# Editing a minibinder against a VapC family ribonuclease

The target is a PIN domain ribonuclease of the VapC toxin family.

Target sequence: MRFVLDSYAMISFLQREKGFETVKKAMEKSIQKGQKTLMTTVNWGEVYYIIKREEGARVADAMVEIMDTLPVELLPAGREITRQAAALKSEKKMSYADCFAAAAAIMHKAVLITGDKEFKEVEKEIEIEWI

Starting minibinder: MSRSSSRRERREARREQFEEAIEAMKELAKNIWAILDEIISELFGEEGDDDDDDDDDDDEEAKEKAKKLIKKLIDLVFELIDQLIEKARELIRQ

Predicted structure:
């Protein structure tokens, strides 16, 4: 079973907030099965923008460099995943960035790890591990 | 007058040391993840075709010990990453 992280999950890990252990454990489980945890570049961009706004560019730059040490595969926002995310956006009350995380979970048959309640819109379509 | 220059030099030295630590950790983590992927593939990947749990031979104890060591290594890597996160905030707050 593969996992997808949205920005909420990754920030919880980087800032040792509620859910830190769940995100760490998901990455550990993936490695133990020879797999990488997934994250879209759109959600990566949210992590960068959020930390930059809250803690400044120097912290944000350091945190994304540290993210490069994690066993996480970044999924580019290609046409196929964008089409899936756009279809979700047309049907669901979710931010476009959240639609990318949900699209990744659908396309990769992966469990989404998040604490963002907007993802209740897609609980019928994807499996969610709530933090 | 040299006081201001000395403070700037100390801050730059700490930044360079942290950047070097990040680059070293990226290389280390990349190599560790690749090695773990190879080890896990060699020890556990092919037995998935042996119909459930037919691998009840004497190798099962060794595989369990290997799993425990792999978990410990993974924990250590994440501890190092956590220390880098803490250090980054310390150095930037100065």

All structures and binding changes described here are predictions of a computational model, not experimental observations.

## 1. Lysine 71 to leucine

The first edit changes lysine 71 to leucine in the binder's second helix, where Lys71 rests against the target's Gln32. When it is introduced into the reference (the best design so far, here the starting one), predicted binding holds steady. Leucine keeps the same contact, which suggests that the lysine's charge contributes little. The edit is not retained.

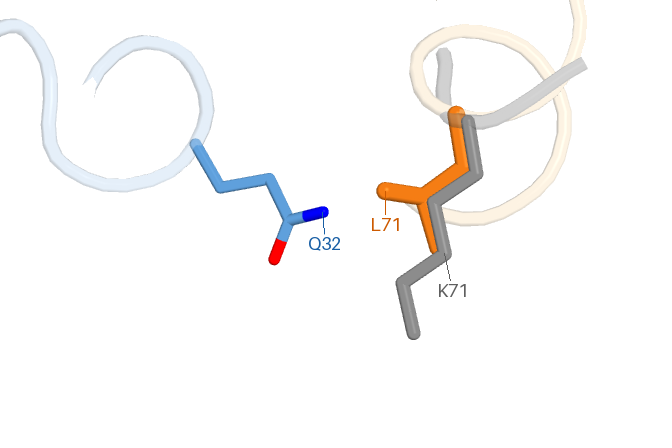
Lysine 71 to leucine beside the target's Gln32, with the old side chain gray, the new one orange and the target blue. Here and below, any dashes link polar atoms that lie close in one sampled model; a bond that most other predictions lack is treated as absent in the text.

## 2. Glutamate 23 to histidine

In the binder's first helix, Glu23 lies near a like charge, the target's Glu65. With histidine in its place, computed affinity is maintained. His23 makes no lasting contact with the target, so the repulsion it removes is probably mild. The reference is unchanged.

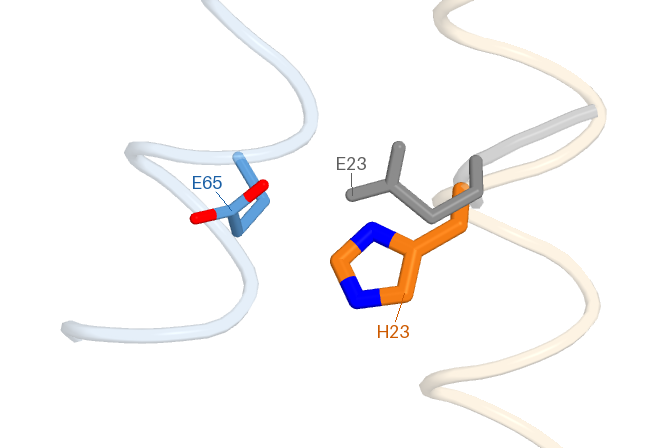
Glutamate 23 to histidine, with the target's Glu65.

## 3. Isoleucine 22 to threonine

The neighbouring binder residue, Ile22, lies against the target's Ile66. For the threonine variant, the prediction is parity with the reference. The smaller, polar side chain loses that contact, while further along the helix the binder's Lys30 reaches the target's Asp68 and Thr69, and Lys26 releases Asp68. This part of the first helix seems able to trade one contact for another. Isoleucine stays.

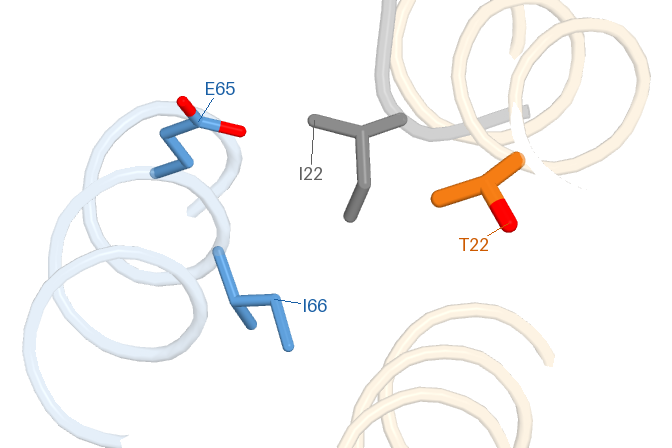
Isoleucine 22 to threonine, with the target's Glu65 and Ile66.

## 4. Phenylalanine 78 to histidine

On the second helix, the binder's Phe78 sits among the target's Phe13, Lys24, Met27, Glu28, Ile31 and Pro71. If it becomes histidine, binding is expected to be far poorer. The model can no longer place the binder reliably, so new contacts cannot be assigned. A smaller, polar ring is presumably a poor filling for this largely hydrophobic pocket, and the edit is discarded.

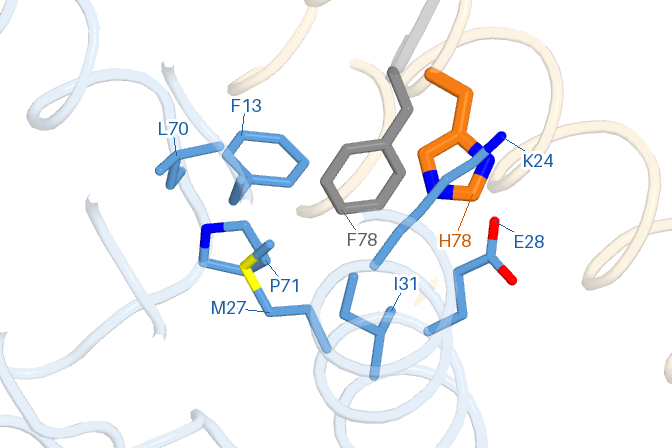
Phenylalanine 78 to histidine, laid onto the earlier design's pose, with the target's Phe13, Lys24, Met27, Glu28, Ile31, Leu70 and Pro71.

## 5. Lysine 26 to glutamate

Lys26, in the binder's first helix, forms salt bridges with the target's Glu65 and Asp68 and leans on Asp68 and Thr69. In the glutamate mutant, modelled binding is preserved. Glu26 loses both bridges and sits near the like charge of Glu65, but it still touches Thr69, and the binder's Lys30 now contacts Asp68 and Thr69. The bridges thus appear dispensable, at least when a fairly long side chain remains. The reference keeps lysine.

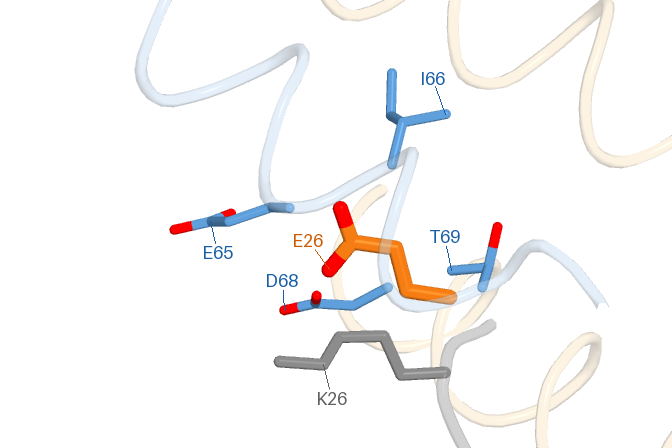
Lysine 26 to glutamate, with the target's Glu65, Ile66, Asp68 and Thr69.

## 6. Isoleucine 74 to arginine

Ile74, on the binder's second helix, contacts the target's Glu28 and Ile31. When arginine is introduced here, predicted binding declines sharply, and no dependable arrangement of the complex emerges. Although Glu28 offers an opposite charge, the position probably needs compact hydrophobic packing against Ile31, which a long, charged side chain would disrupt. The edit is dropped.

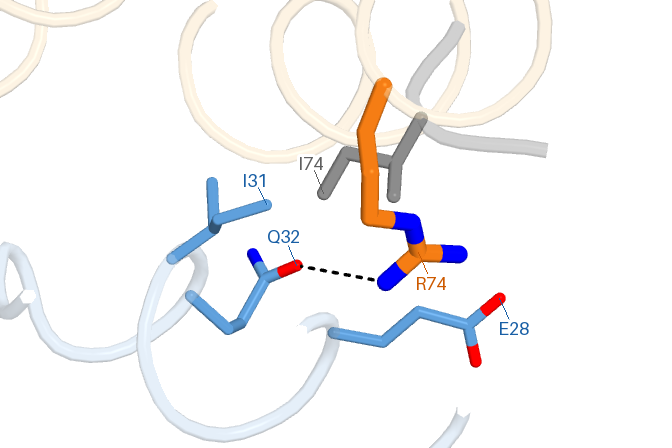
Isoleucine 74 to arginine, with the target's Glu28, Ile31 and Gln32.

## 7. Isoleucine 81 to leucine

This step changes isoleucine 81 to leucine in the second helix, where the binder meets the target's Thr69 and Leu70. Computed affinity worsens. Leu81 only grazes the target's Ile66, Thr69 and Leu70, and the binder's Phe78 loses its contact with the target's Pro71. Since the two side chains are isomers, the likely cause is shape: isoleucine, branching closer to the backbone, seems to fit better. It is kept.

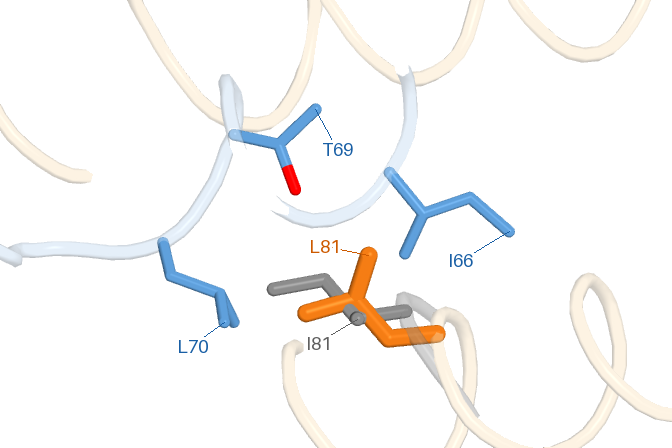
Isoleucine 81 to leucine, with the target's Ile66, Thr69 and Leu70.

## 8. Aspartate 82 to glutamate

Asp82, next along the binder's helix, lies against the target's Arg16 and forms a salt bridge with it. For the glutamate variant, the model predicts a gain over the reference. Glu82 keeps that bridge, adds another to the target's Lys24 and rests on its Phe20. The extra methylene group apparently lets one carboxylate reach both basic residues. This variant becomes the reference.

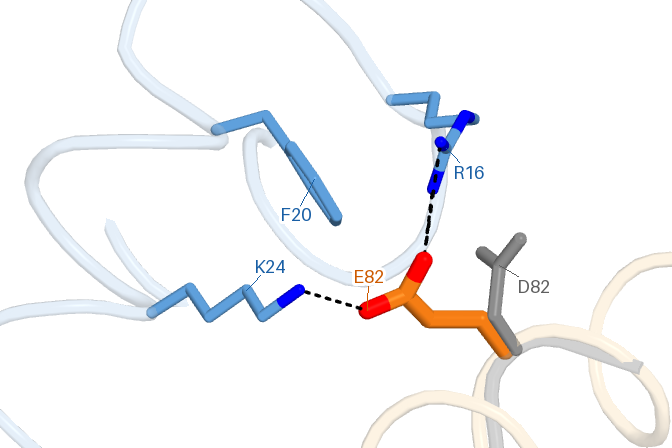
Aspartate 82 to glutamate, with the target's Arg16, Phe20 and Lys24.

## 9. Isoleucine 81 to tryptophan

In the new reference, the binder's Ile81 still contacts the target's Thr69 and Leu70. If tryptophan replaces it, predicted binding is much poorer. Trp81 keeps both contacts, hydrogen-bonds to Thr69 and reaches the target's Pro71, while the binder's Ile40 leaves the target's Gly34. The added contacts do not explain the loss, though the bulky ring may disturb how the helices sit. As with leucine, fit seems decisive, and isoleucine remains.

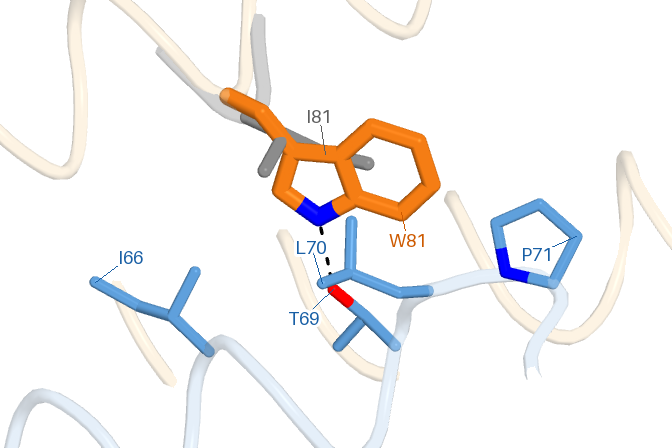
Isoleucine 81 to tryptophan, with the target's Ile66, Thr69, Leu70 and Pro71.

## 10. Leucine 84 to valine

One turn further along the binder, Leu84 touches the target's Ile66. In the valine mutant, modelled binding is diminished. Val84 still reaches Ile66, so the contacts offer no clear explanation. Valine may fill the space less well, and it is also less favourable in a helix. The edit is set aside.

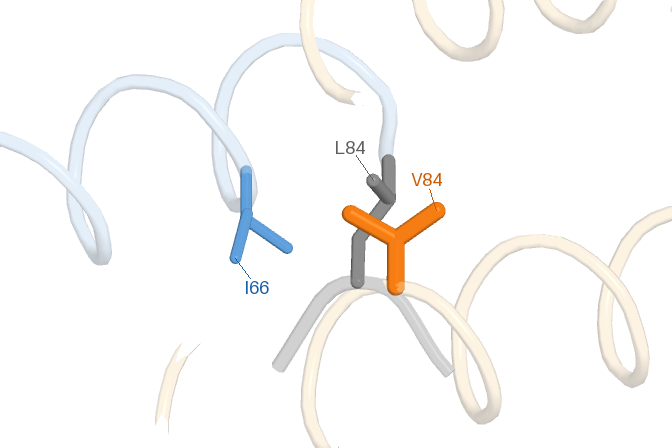
Leucine 84 to valine, with the target's Ile66.

## 11. Isoleucine 40 to valine

Ile40, in the binder's first helix, lies against the target's Gln32 and Gly34. When it is shortened to valine, predicted binding stays level. Val40 keeps both contacts and also touches the target's Lys33, so the missing methyl group seems to matter little where a target helix ends in a loop. The reference stands.

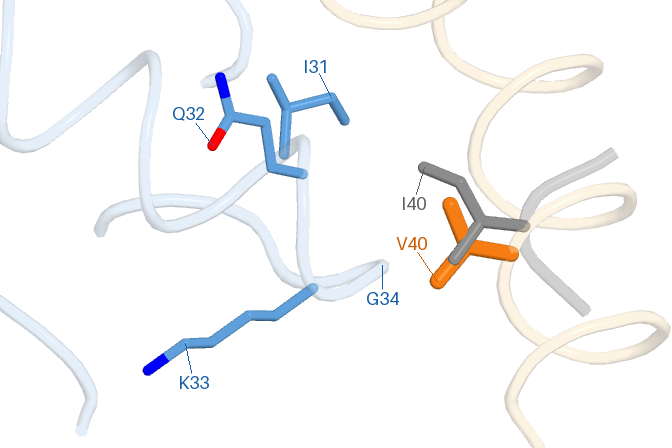
Isoleucine 40 to valine, with the target's Ile31, Gln32, Lys33 and Gly34.

## 12. Isoleucine 85 to arginine

The binder's Ile85 extends from the second helix into a hydrophobic patch formed by the target's Phe13, Leu14, Met63 and Ile66. With arginine there, computed affinity worsens greatly. Arg85 hydrogen-bonds to the backbone of Phe13 and Leu14, but it gives up most of the hydrophobic packing and approaches the positive charge of the target's Arg16. The new bonds probably cannot repay those costs, and the edit is rejected.

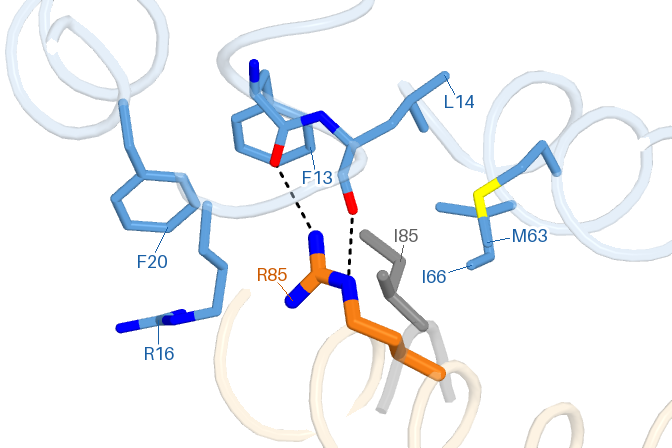
Isoleucine 85 to arginine, with the target's Phe13, Leu14, Arg16, Phe20, Met63 and Ile66.

## 13. Isoleucine 92 to lysine

Just beyond the second helix, the binder's Ile92 touches the target's Val59. For the lysine variant, the predicted result is an improvement on the reference. Lys92 forms a salt bridge with the target's Glu55, replacing the binder's Arg89 as its partner. The binder also gains packing from Phe18 onto the target's Ala62 and Ile66, and from Ala88 onto its Met63. A flexible positive side chain seems to suit this acidic edge, and may let the helices settle more closely. The variant, which also carries Glu82, becomes the reference.

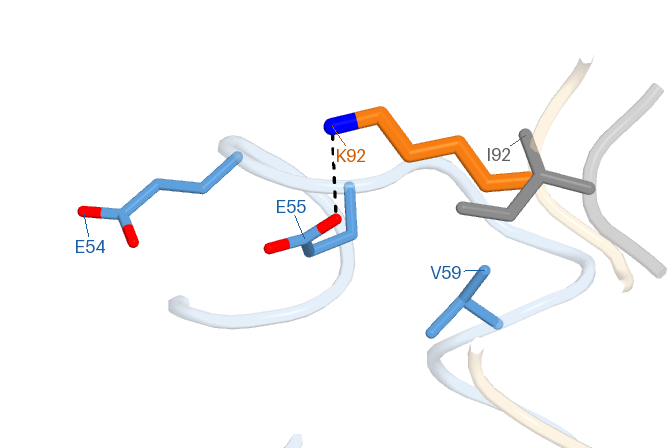
Isoleucine 92 to lysine, with the target's Glu54, Glu55 and Val59.

## 14. Arginine 89 to tyrosine

Arg89, near the end of the binder's second helix, now hydrogen-bonds to the target's Gln15 and rests on its Met63. If it is changed to tyrosine, binding is expected to be comparable. Tyr89 hydrogen-bonds to the backbone of the target's Leu14 and lies against its Glu55, Val59 and Met63. Either long side chain can apparently combine packing with a polar contact. Arginine is retained.

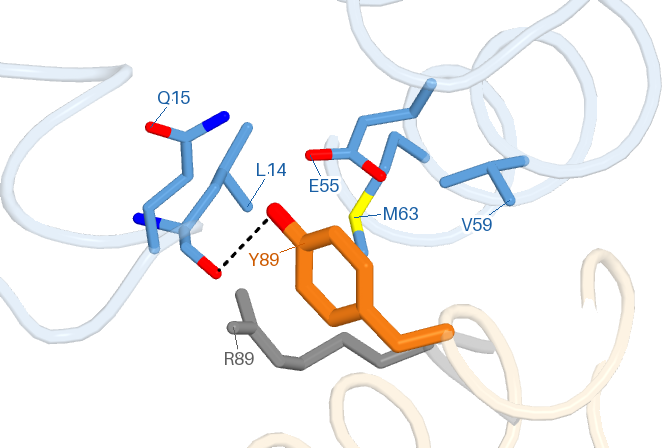
Arginine 89 to tyrosine, with the target's Leu14, Gln15, Glu55, Val59 and Met63.

## 15. Isoleucine 40 to valine

This edit is repeated on the current reference, where the binder's Ile40 still meets the target's Gln32 and Gly34. The mutant's modelled binding is preserved. Val40 again adds a contact with the target's Lys33, and the binder's Leu36 now touches the target's Ile31. The position seems indifferent to this small change in size, and the edit is not adopted.

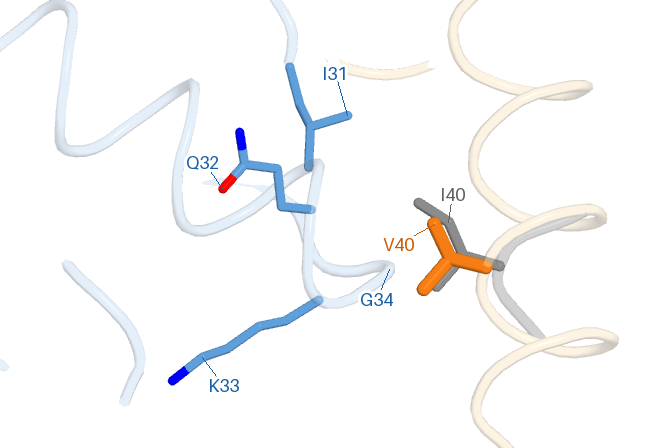
Isoleucine 40 to valine, with the target's Ile31, Gln32, Lys33 and Gly34.

## 16. Leucine 84 to methionine

The binder's Leu84 continues to contact the target's Ile66. When methionine is introduced, predicted binding declines. Met84 touches both Ile66 and the target's Thr69, but the binder's Phe18 and Ile22 lose their hold on Ile66. With valine also unfavourable, leucine appears to have the right shape to share this surface with the first helix, and it stays.

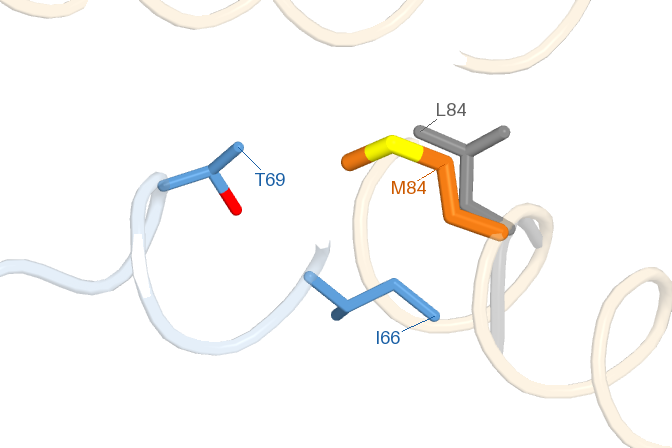
Leucine 84 to methionine, with the target's Ile66 and Thr69.

## 17. Lysine 26 to alanine

Here the edit is lysine 26 to alanine, at the binder position that bridges to the target's Glu65 and Asp68 and lies on its Thr69. Computed affinity worsens. Ala26 scarcely reaches Glu65 or Thr69, and the binder's Phe18 loses the target's Ala62 and Ile66, although Lys30 again contacts Asp68 and Thr69. Because glutamate was tolerated in an earlier reference, lost length and packing are a likelier cause than lost charge. Lysine is kept.

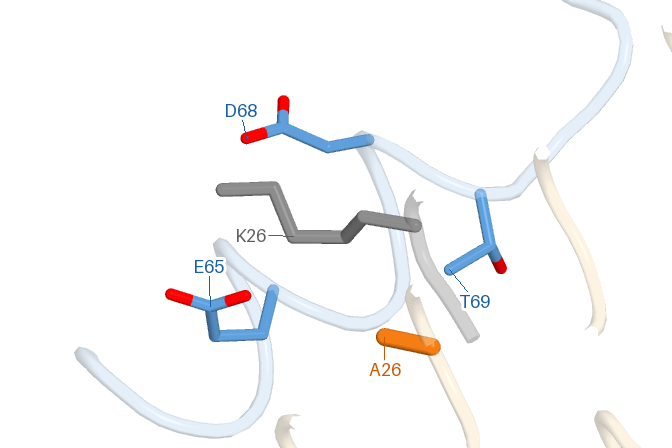
Lysine 26 to alanine, with the target's Glu65, Asp68 and Thr69.

## 18. Lysine 65 to glutamate

The binder's Lys65, in the second helix, has no persistent contact with the target. For the glutamate variant, the model predicts parity with the reference. The new side chain makes no such contact either, so the charge is probably too distant to matter. The reference is unchanged.

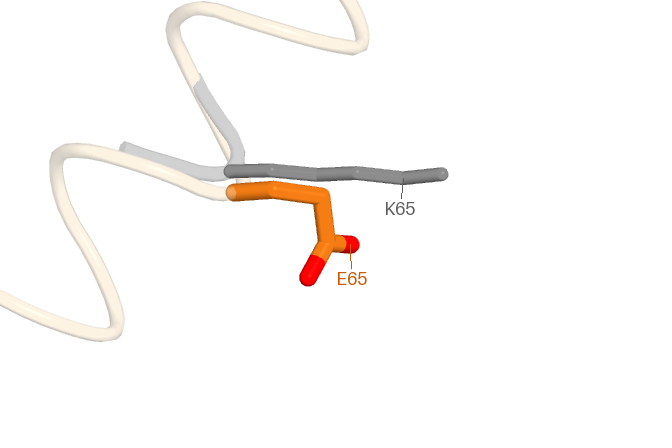
Lysine 65 to glutamate, with no target residue close enough to be drawn.

## 19. Alanine 88 to tyrosine

Ala88, on the binder's second helix, sits against the target's Met63. If it becomes tyrosine, binding is expected to be far poorer. Tyr88 contacts the target's Ala62 instead, while the binder's Phe18 loses both Ala62 and Ile66. The large ring probably crowds a closely fitted region and displaces the first helix. The edit is discarded.

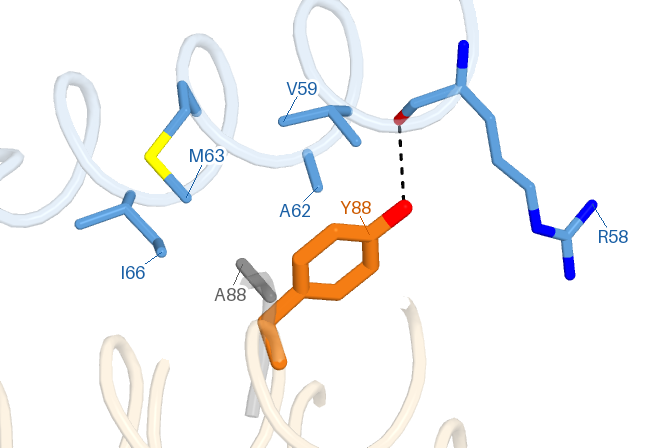
Alanine 88 to tyrosine, with the target's Arg58, Val59, Ala62, Met63 and Ile66.

## The final design and what the target favors

The best design is that of step 13, carrying aspartate 82 to glutamate and isoleucine 92 to lysine. It is predicted to bind far better than the starting design, and its interface is modelled with confidence.

Final sequence: MSRSSSRRERREARREQFEEAIEAMKELAKNIWAILDEIISELFGEEGDDDDDDDDDDDEEAKEKAKKLIKKLIDLVFELIEQLIEKARELKRQ

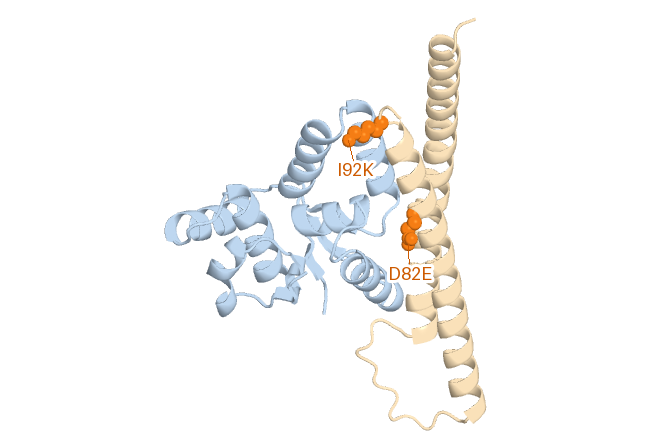
The whole final complex, with the target pale blue, the binder pale orange and the side chains that differ from the start as orange spheres.

The predictions favor a closely fitted hydrophobic face on the binder's second helix. Phe78 fills the pocket around the target's Phe13 and Met27, Ile74 covers its Ile31, and Ile85 meets its Leu14, Met63 and Ile66. Shape matters alongside these: isoleucine is preferred at binder position 81, leucine at 84 and the small alanine at 88. On the first helix, position 26 favors a long side chain against the target's Thr69, apparently of either charge. The binder's Phe18 and Trp33 also make hydrophobic contacts, but neither was edited.

Around this core, the predictions favor charges long enough to reach their partners: glutamate at binder position 82 for the target's Arg16 and Lys24, and lysine at 92 for its Glu55. Binder positions 22, 23, 40, 65, 71 and 89 tolerate the edits tried. What the predictions advise against is polar or charged side chains at 74, 78 and 85, bulky rings at 81 and 88, and shortening position 26 to alanine.